The target is a heavy metal-responsive transcriptional regulator.

Target sequence: MRIGDLALVAGVNAQTIRFYERRGLLPSAAREANGYRQYDEATVSRLRFIRASQGAGLSLTDIGGIISLRDAGAVPCGHVATLLAGKLEDVRDRQRELARLESELQHLIEVSQNLDPADCSAGTVCQIIPQPQP

Starting minibinder sequence: MTAEEILKDLVEQRAENLKTQAELTKADDEAGVRALQAASQQRDQEVRNDPELRKQIDIPEAFDRIDERFEEYLEAV

All structures and binding outcomes described here were computed, not measured.

## Trial 1: Positions 67 and 68

The first substitutions in the binder were aspartate 67 to glycine and glutamate 68 to aspartate. Asp67 had grazed the target's Ile3, Gly4 and Ala14, while Glu68 had formed a salt bridge with target Arg2 and rested against Tyr36. In silico, the variant fell far short of the starting design. It had no reliable predicted placement. Glycine may have loosened the helix, or aspartate may have been too short for the bridge.

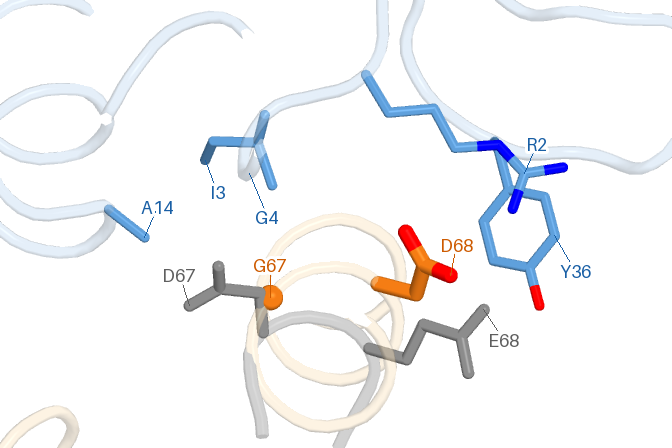
Aspartate 67 to glycine and glutamate 68 to aspartate, overlaid on the earlier pose near target Arg2 and Tyr36, with old side chains gray, new ones orange and target residues blue. The close-ups each come from a single predicted structure, whose polar contacts are dashed; the discussion ignores those that don't recur across predictions.

## Trial 2: Positions 21, 35 and 68

This trial combined glutamine 21 to phenylalanine, alanine 35 to glutamate and glutamate 68 to aspartate. Gln21 had hydrogen-bonded to target Thr16 and touched Phe19, Ala35 had no lasting contact, and Glu68 had paired with target Arg2. The combination underperformed badly in silico. Its position on the target was uncertain. Shortening Glu68 again came under suspicion, as did the rigid ring at 21.

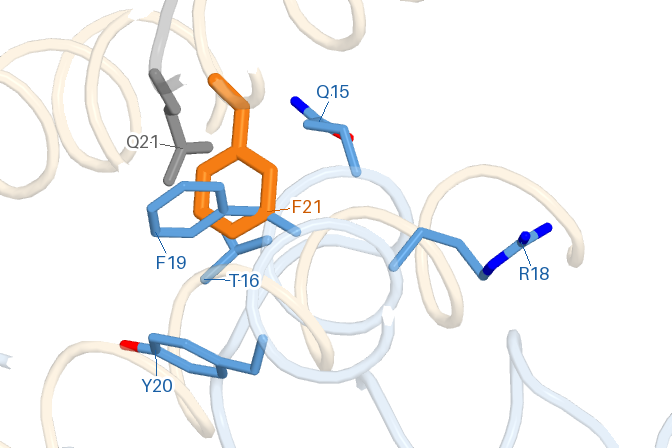
Glutamine 21 to phenylalanine, overlaid on the earlier pose near target Thr16 and Phe19.

## Trial 3: Positions 17, 37 and 62

Next came asparagine 17 to proline, glutamine 37 to tyrosine and alanine 62 to leucine. Asn17 had touched target Gln15, Gln37 had met target Thr16 and hydrogen-bonded to Tyr20, and Ala62 lacked a steady partner. The starting design far outperformed this variant in silico. No dependable complex emerged. Proline cannot donate a backbone hydrogen bond and may have disrupted the first helix.

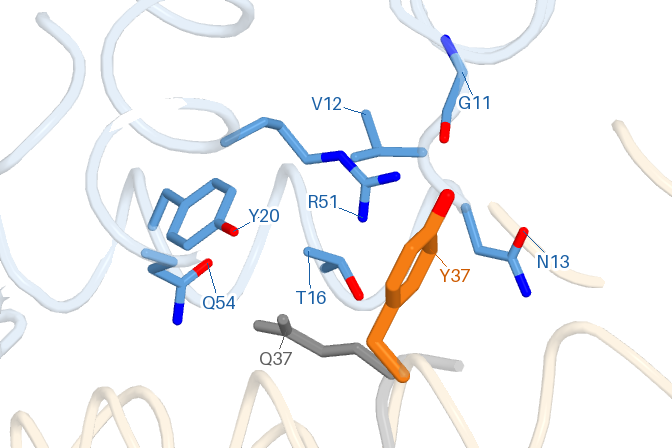
Glutamine 37 to tyrosine, overlaid on the earlier pose near target Thr16 and Tyr20.

## Trial 4: Positions 18, 30 and 48

The substitutions were leucine 18 to glutamine, glutamate 30 to arginine and arginine 48 to leucine. On the target, Leu18 had lain against Arg18, Phe19 and Arg22, Glu30 had touched Ser59 and hydrogen-bonded to the Leu60 backbone, and Arg48 had brushed Leu8. The result underperformed by a wide margin in silico. Its docking was unresolved. Plausible costs were lost hydrophobic packing at 18 and reversed charge at 30.

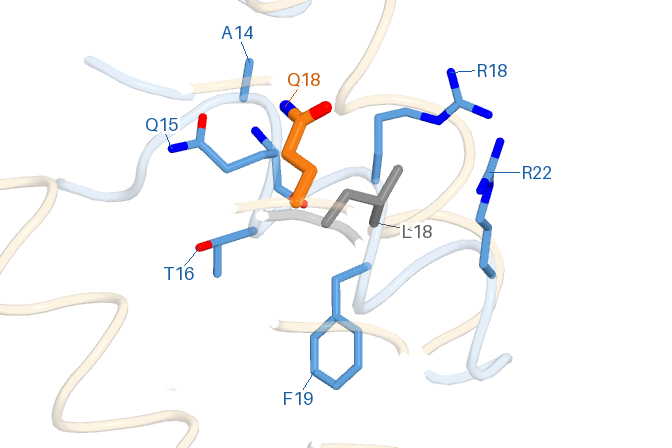
Leucine 18 to glutamine, overlaid on the earlier pose near target Arg18, Phe19 and Arg22.

## Trial 5: Positions 14 and 21

Changing arginine 14 to serine and glutamine 21 to tryptophan replaced residues that had touched, respectively, target Gln15 and target Thr16 and Phe19. The pair underperformed in silico. Ser14 made a backbone hydrogen bond to target Gln15, and Trp21 reached target Phe19 and Leu60, but the bond to Thr16 disappeared. The large ring may have fitted awkwardly despite its new contact.

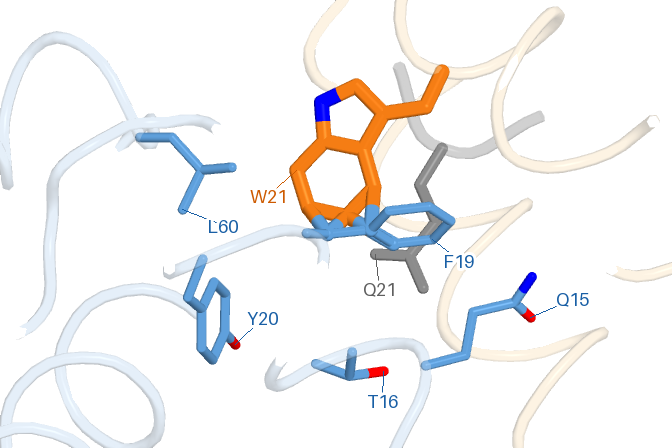
Glutamine 21 to tryptophan, near target Thr16, Phe19 and Leu60.

## Trial 6: Positions 68 and 74

This trial paired glutamate 68 to methionine with leucine 74 to isoleucine. Glu68 had bridged to target Arg2, and Leu74 had leaned on target Arg18. A large underperformance followed in silico. The binder could not be placed reliably. Neutral methionine cannot form a salt bridge, again suggesting a need for glutamate, although isoleucine's branching could also have hurt.

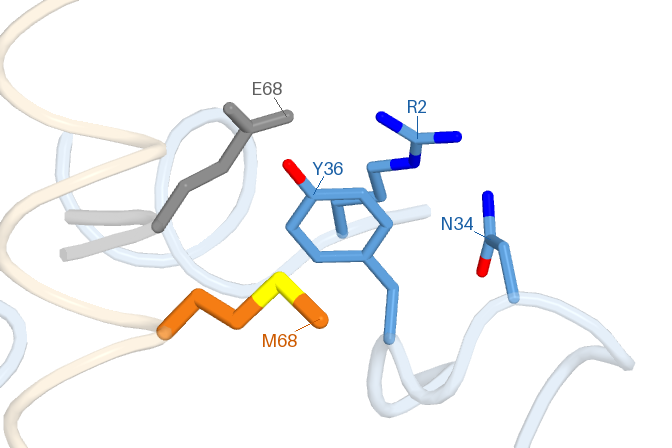
Glutamate 68 to methionine, near target Arg2 and Tyr36.

## Trial 7: Positions 37 and 75

Here the changes were glutamine 37 to methionine and glutamate 75 to aspartate. Gln37 had hydrogen-bonded to target Tyr20, and Glu75 had formed a salt bridge with target Arg31. In silico, the variant underperformed severely. No trustworthy arrangement was found. Both polar links were probably at risk, since methionine lacks an amide and aspartate has less reach.

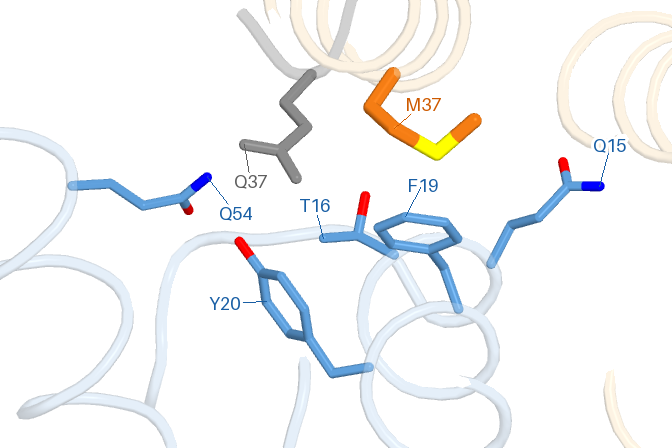
Glutamine 37 to methionine, near target Thr16, Tyr20 and Gln54.

## Trial 8: Positions 13, 21 and 30

The substitutions were glutamine 13 to serine, glutamine 21 to methionine and glutamate 30 to aspartate. Gln13 had no regular partner, Gln21 had met target Thr16 and Phe19, and Glu30 had engaged target Ser59 and the Leu60 backbone. This variant outperformed the starting design in silico and became the best design so far.

Ser13 made no steady contact, Met21 lay against target Gln15 and Phe19, and Asp30 kept glutamate's contacts. The binder's Gln37 traded its contact with target Thr16 for a hydrogen bond to Gln54. Flexible methionine may have suited Phe19 better than rigid rings did, though no substitution could be credited alone.

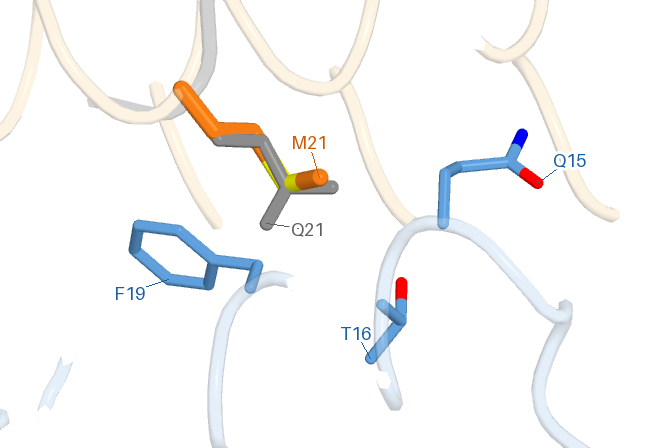
Glutamine 21 to methionine, near target Gln15, Thr16 and Phe19.

## Trial 9: Positions 30, 72 and 75

The updated design received aspartate 30 to valine, glutamate 72 to aspartate and glutamate 75 to alanine. On the target, Asp30 had bonded to the Leu60 backbone, Glu72 had skimmed Tyr36, and Glu75 had paired with Arg31 and Arg37. The variant greatly underperformed the best design so far in silico. Its placement was doubtful, perhaps because valine and alanine could not replace the carboxylates' polar links.

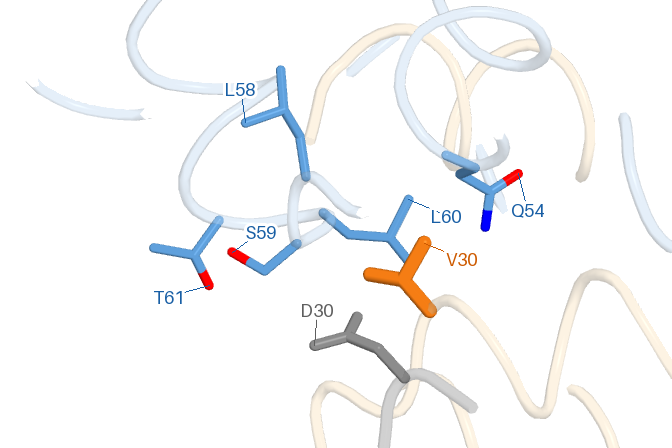
Aspartate 30 to valine, overlaid on the earlier pose near target Ser59 and Leu60.

## Trial 10: Positions 25, 40 and 74

This trial made threonine 25 to arginine, serine 40 to histidine and leucine 74 to phenylalanine. The old residues had touched target Arg23, hydrogen-bonded to target Asn13 and rested on target Arg18, respectively. Together the substitutions underperformed heavily in silico. No convincing complex formed. Arg25 may have repelled target Arg23, and either ring could have crowded the interface.

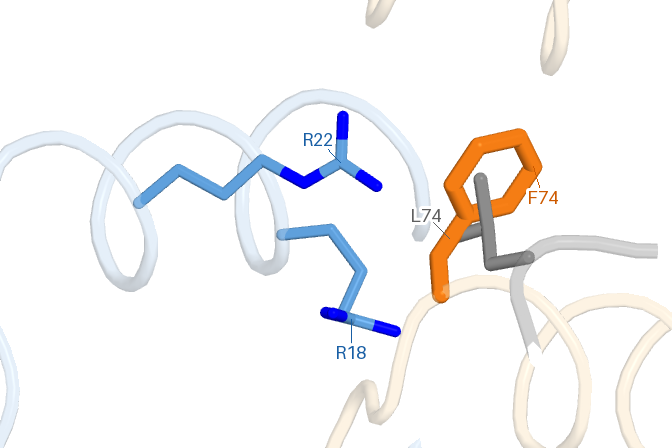
Leucine 74 to phenylalanine, overlaid on the earlier pose near target Arg18 and Arg22.

## Trial 11: Positions 18, 22 and 30

Next were leucine 18 to tyrosine, alanine 22 to phenylalanine and aspartate 30 to arginine. Leu18 and, more faintly, Ala22 had touched target Phe19, while Asp30 had bonded to the target's Leu60 backbone. The best design so far outperformed this one by a long way in silico. The binding geometry remained uncertain. The rings may have crowded Phe19, and arginine's side chain could not accept the hydrogen bond.

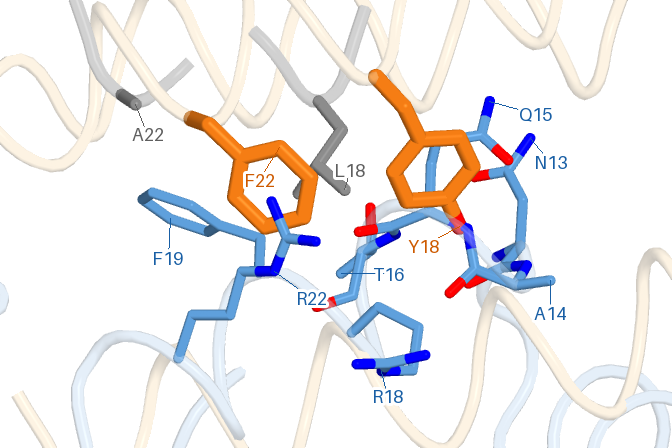
Leucine 18 to tyrosine and alanine 22 to phenylalanine, overlaid on the earlier pose near target Arg18, Phe19 and Arg22.

## Trial 12: Positions 14, 33 and 40

The changes were arginine 14 to leucine, valine 33 to isoleucine and serine 40 to isoleucine. On the target, Arg14 had touched Gln15, Val33 had met Phe19, and Ser40 had hydrogen-bonded to Asn13. In silico, this set underperformed markedly. It had no credible docking. Swapping serine's small hydroxyl side chain for something bulky was again a possible cause.

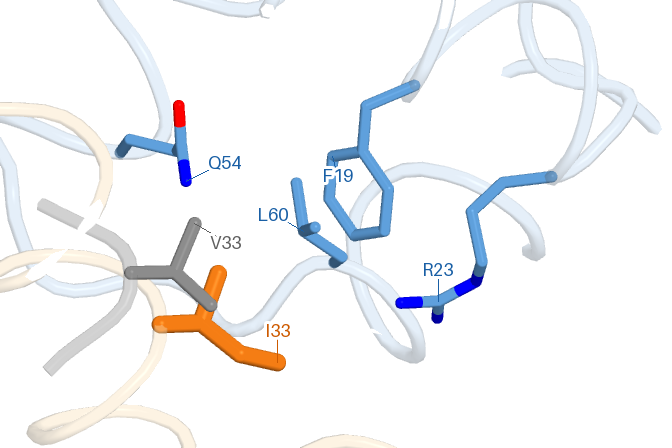
Valine 33 to isoleucine, near target Phe19 and Leu60.

## Trial 13: Positions 14, 22 and 30

This trial combined arginine 14 to tyrosine, alanine 22 to tryptophan and aspartate 30 to asparagine. The old residues had contacted target Gln15, grazed target Phe19 and engaged target Ser59 and Leu60, respectively. The variant underperformed in silico.

Tyr14 still met target Gln15, and Trp22 touched target Phe19 and Arg23. Asn30 kept target Ser59 but lost the bond to Leu60, suggesting that charge helped there. The binder's Val33 and Leu18 also lost contacts, perhaps displaced by tryptophan.

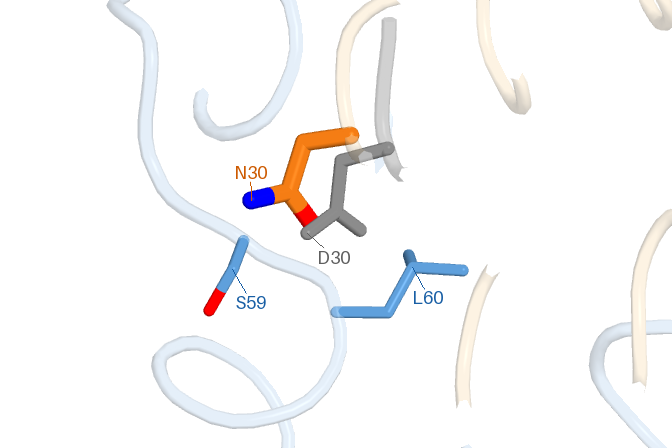
Aspartate 30 to asparagine, near target Ser59 and Leu60.

## Trial 14: Positions 14 and 41

The substitutions were arginine 14 to lysine and glutamine 41 to lysine. Arg14 had rested on target Gln15, and Gln41 had lightly touched target Gly11, Val12 and Asn13. The pair underperformed sharply in silico. Lys14 kept its contact. Lys41 hydrogen-bonded to the target's Gly11 backbone but sat near target Arg51, and the binder's Leu18, Phe70 and Glu71 lost packing contacts. Repulsion may have outweighed the new bond.

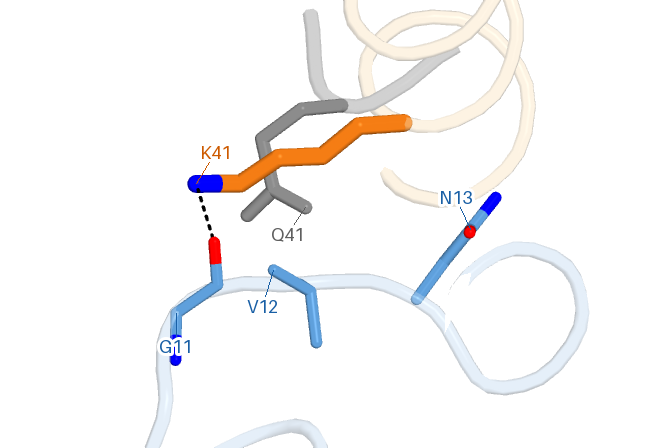
Glutamine 41 to lysine, near target Gly11, Val12 and Asn13.

## Trial 15: Positions 21 and 30

Here methionine 21 to tyrosine accompanied aspartate 30 to glutamate. Met21 had touched target Gln15 and Phe19, and Asp30 had engaged target Ser59 and Leu60. The outcome in silico was a large underperformance. The binder found no dependable position. Glutamate had made those same contacts in the starting design, so the ring at 21 was the likelier problem.

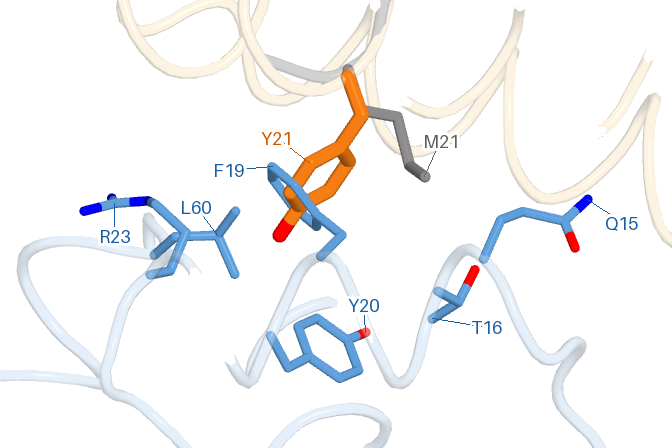
Methionine 21 to tyrosine, overlaid on the earlier pose near target Gln15 and Phe19.

## Trial 16: Positions 33 and 41

This trial paired valine 33 to isoleucine with glutamine 41 to leucine. Val33 had touched target Phe19, and Gln41 had skimmed target Gly11, Val12 and Asn13. In silico, the variant outperformed the best design so far and took its place.

Ile33 reached both Phe19 and Leu60 on the target, and Leu41 settled against target Gly11 and Val12. Either or both may have improved hydrophobic packing. The result also suggested that trial 12 had suffered from its changes at 14 or 40.

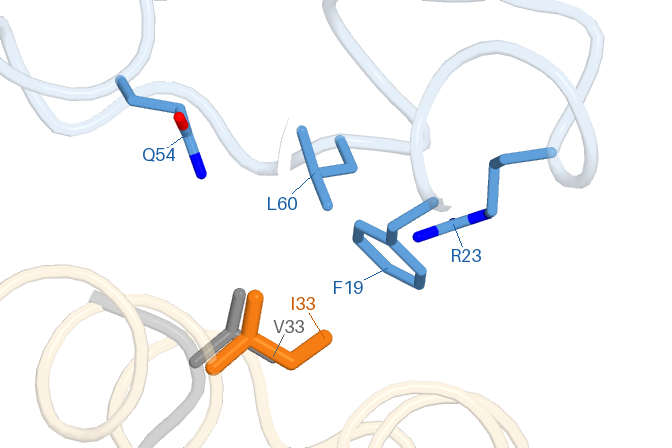
Valine 33 to isoleucine, near target Phe19 and Leu60.

## Trial 17: Positions 14, 16 and 75

The new best design received arginine 14 to tyrosine, glutamate 16 to serine and glutamate 75 to aspartate. Arg14 had touched target Gln15, Glu16 had no stable partner, and Glu75 had bridged to target Arg31. This variant underperformed in silico.

Tyr14 touched target Gln15 and added a backbone hydrogen bond to it, while Ser16 remained unengaged. Asp75 lost the salt bridge, probably for lack of reach, and the binder's Leu18 lost target Phe19 and Arg22. These losses apparently outweighed the added bonds.

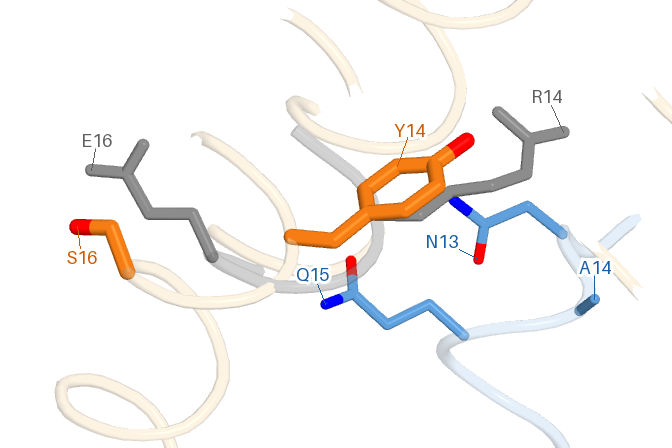
Arginine 14 to tyrosine and glutamate 16 to serine, near target Asn13, Ala14 and Gln15.

## What the predictions favor

The best design overall came from trial 16 and carried Ser13, Met21, Asp30, Ile33 and Leu41. It far outperformed the starting design in silico, with a confidently predicted interface.

Final sequence: MTAEEILKDLVESRAENLKTMAELTKADDDAGIRALQAASLQRDQEVRNDPELRKQIDIPEAFDRIDERFEEYLEAV

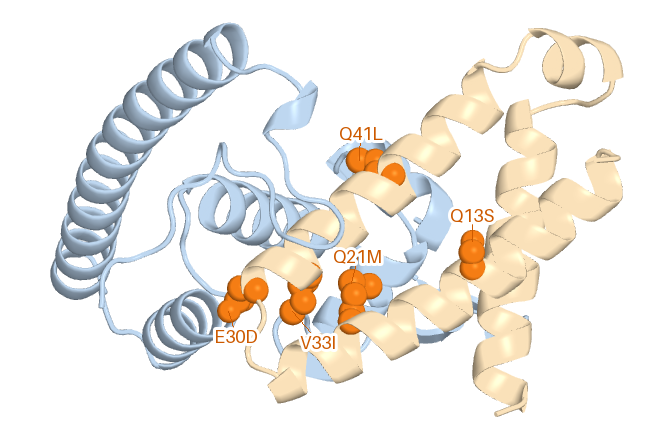
The final complex, with the target pale blue, the binder pale orange and side chains that differ from the start as orange spheres.

Because substitutions came in groups, each preference is an inference. The predictions favor moderately sized, nonaromatic hydrophobic residues around target Phe19, supplied by the binder's Leu18, Met21 and Ile33. Binder Leu41 covered target Gly11 and Val12, while binder Phe70 and Leu74 lay against target Arg18.

They also favor keeping the binder's polar partners: a carboxylate at 30 for the target's Leu60 backbone, Gln37 for target Tyr20 and Gln54, and small Ser40 for target Asn13. Long acidic side chains suited the target's arginines, with binder Glu68, Glu71 and Glu75 pairing with Arg2, Arg18 and Arg31, respectively. Every variant that replaced binder Arg14, beside target Gln15, underperformed, though the contacts did not explain why.

In the binder, the predictions argue against aromatic rings at 18, 21 and 22, bulk at 40, positive charge at 25, 30 or 41, shortened or neutralized glutamates at 68 and 75, and proline or glycine within the helices.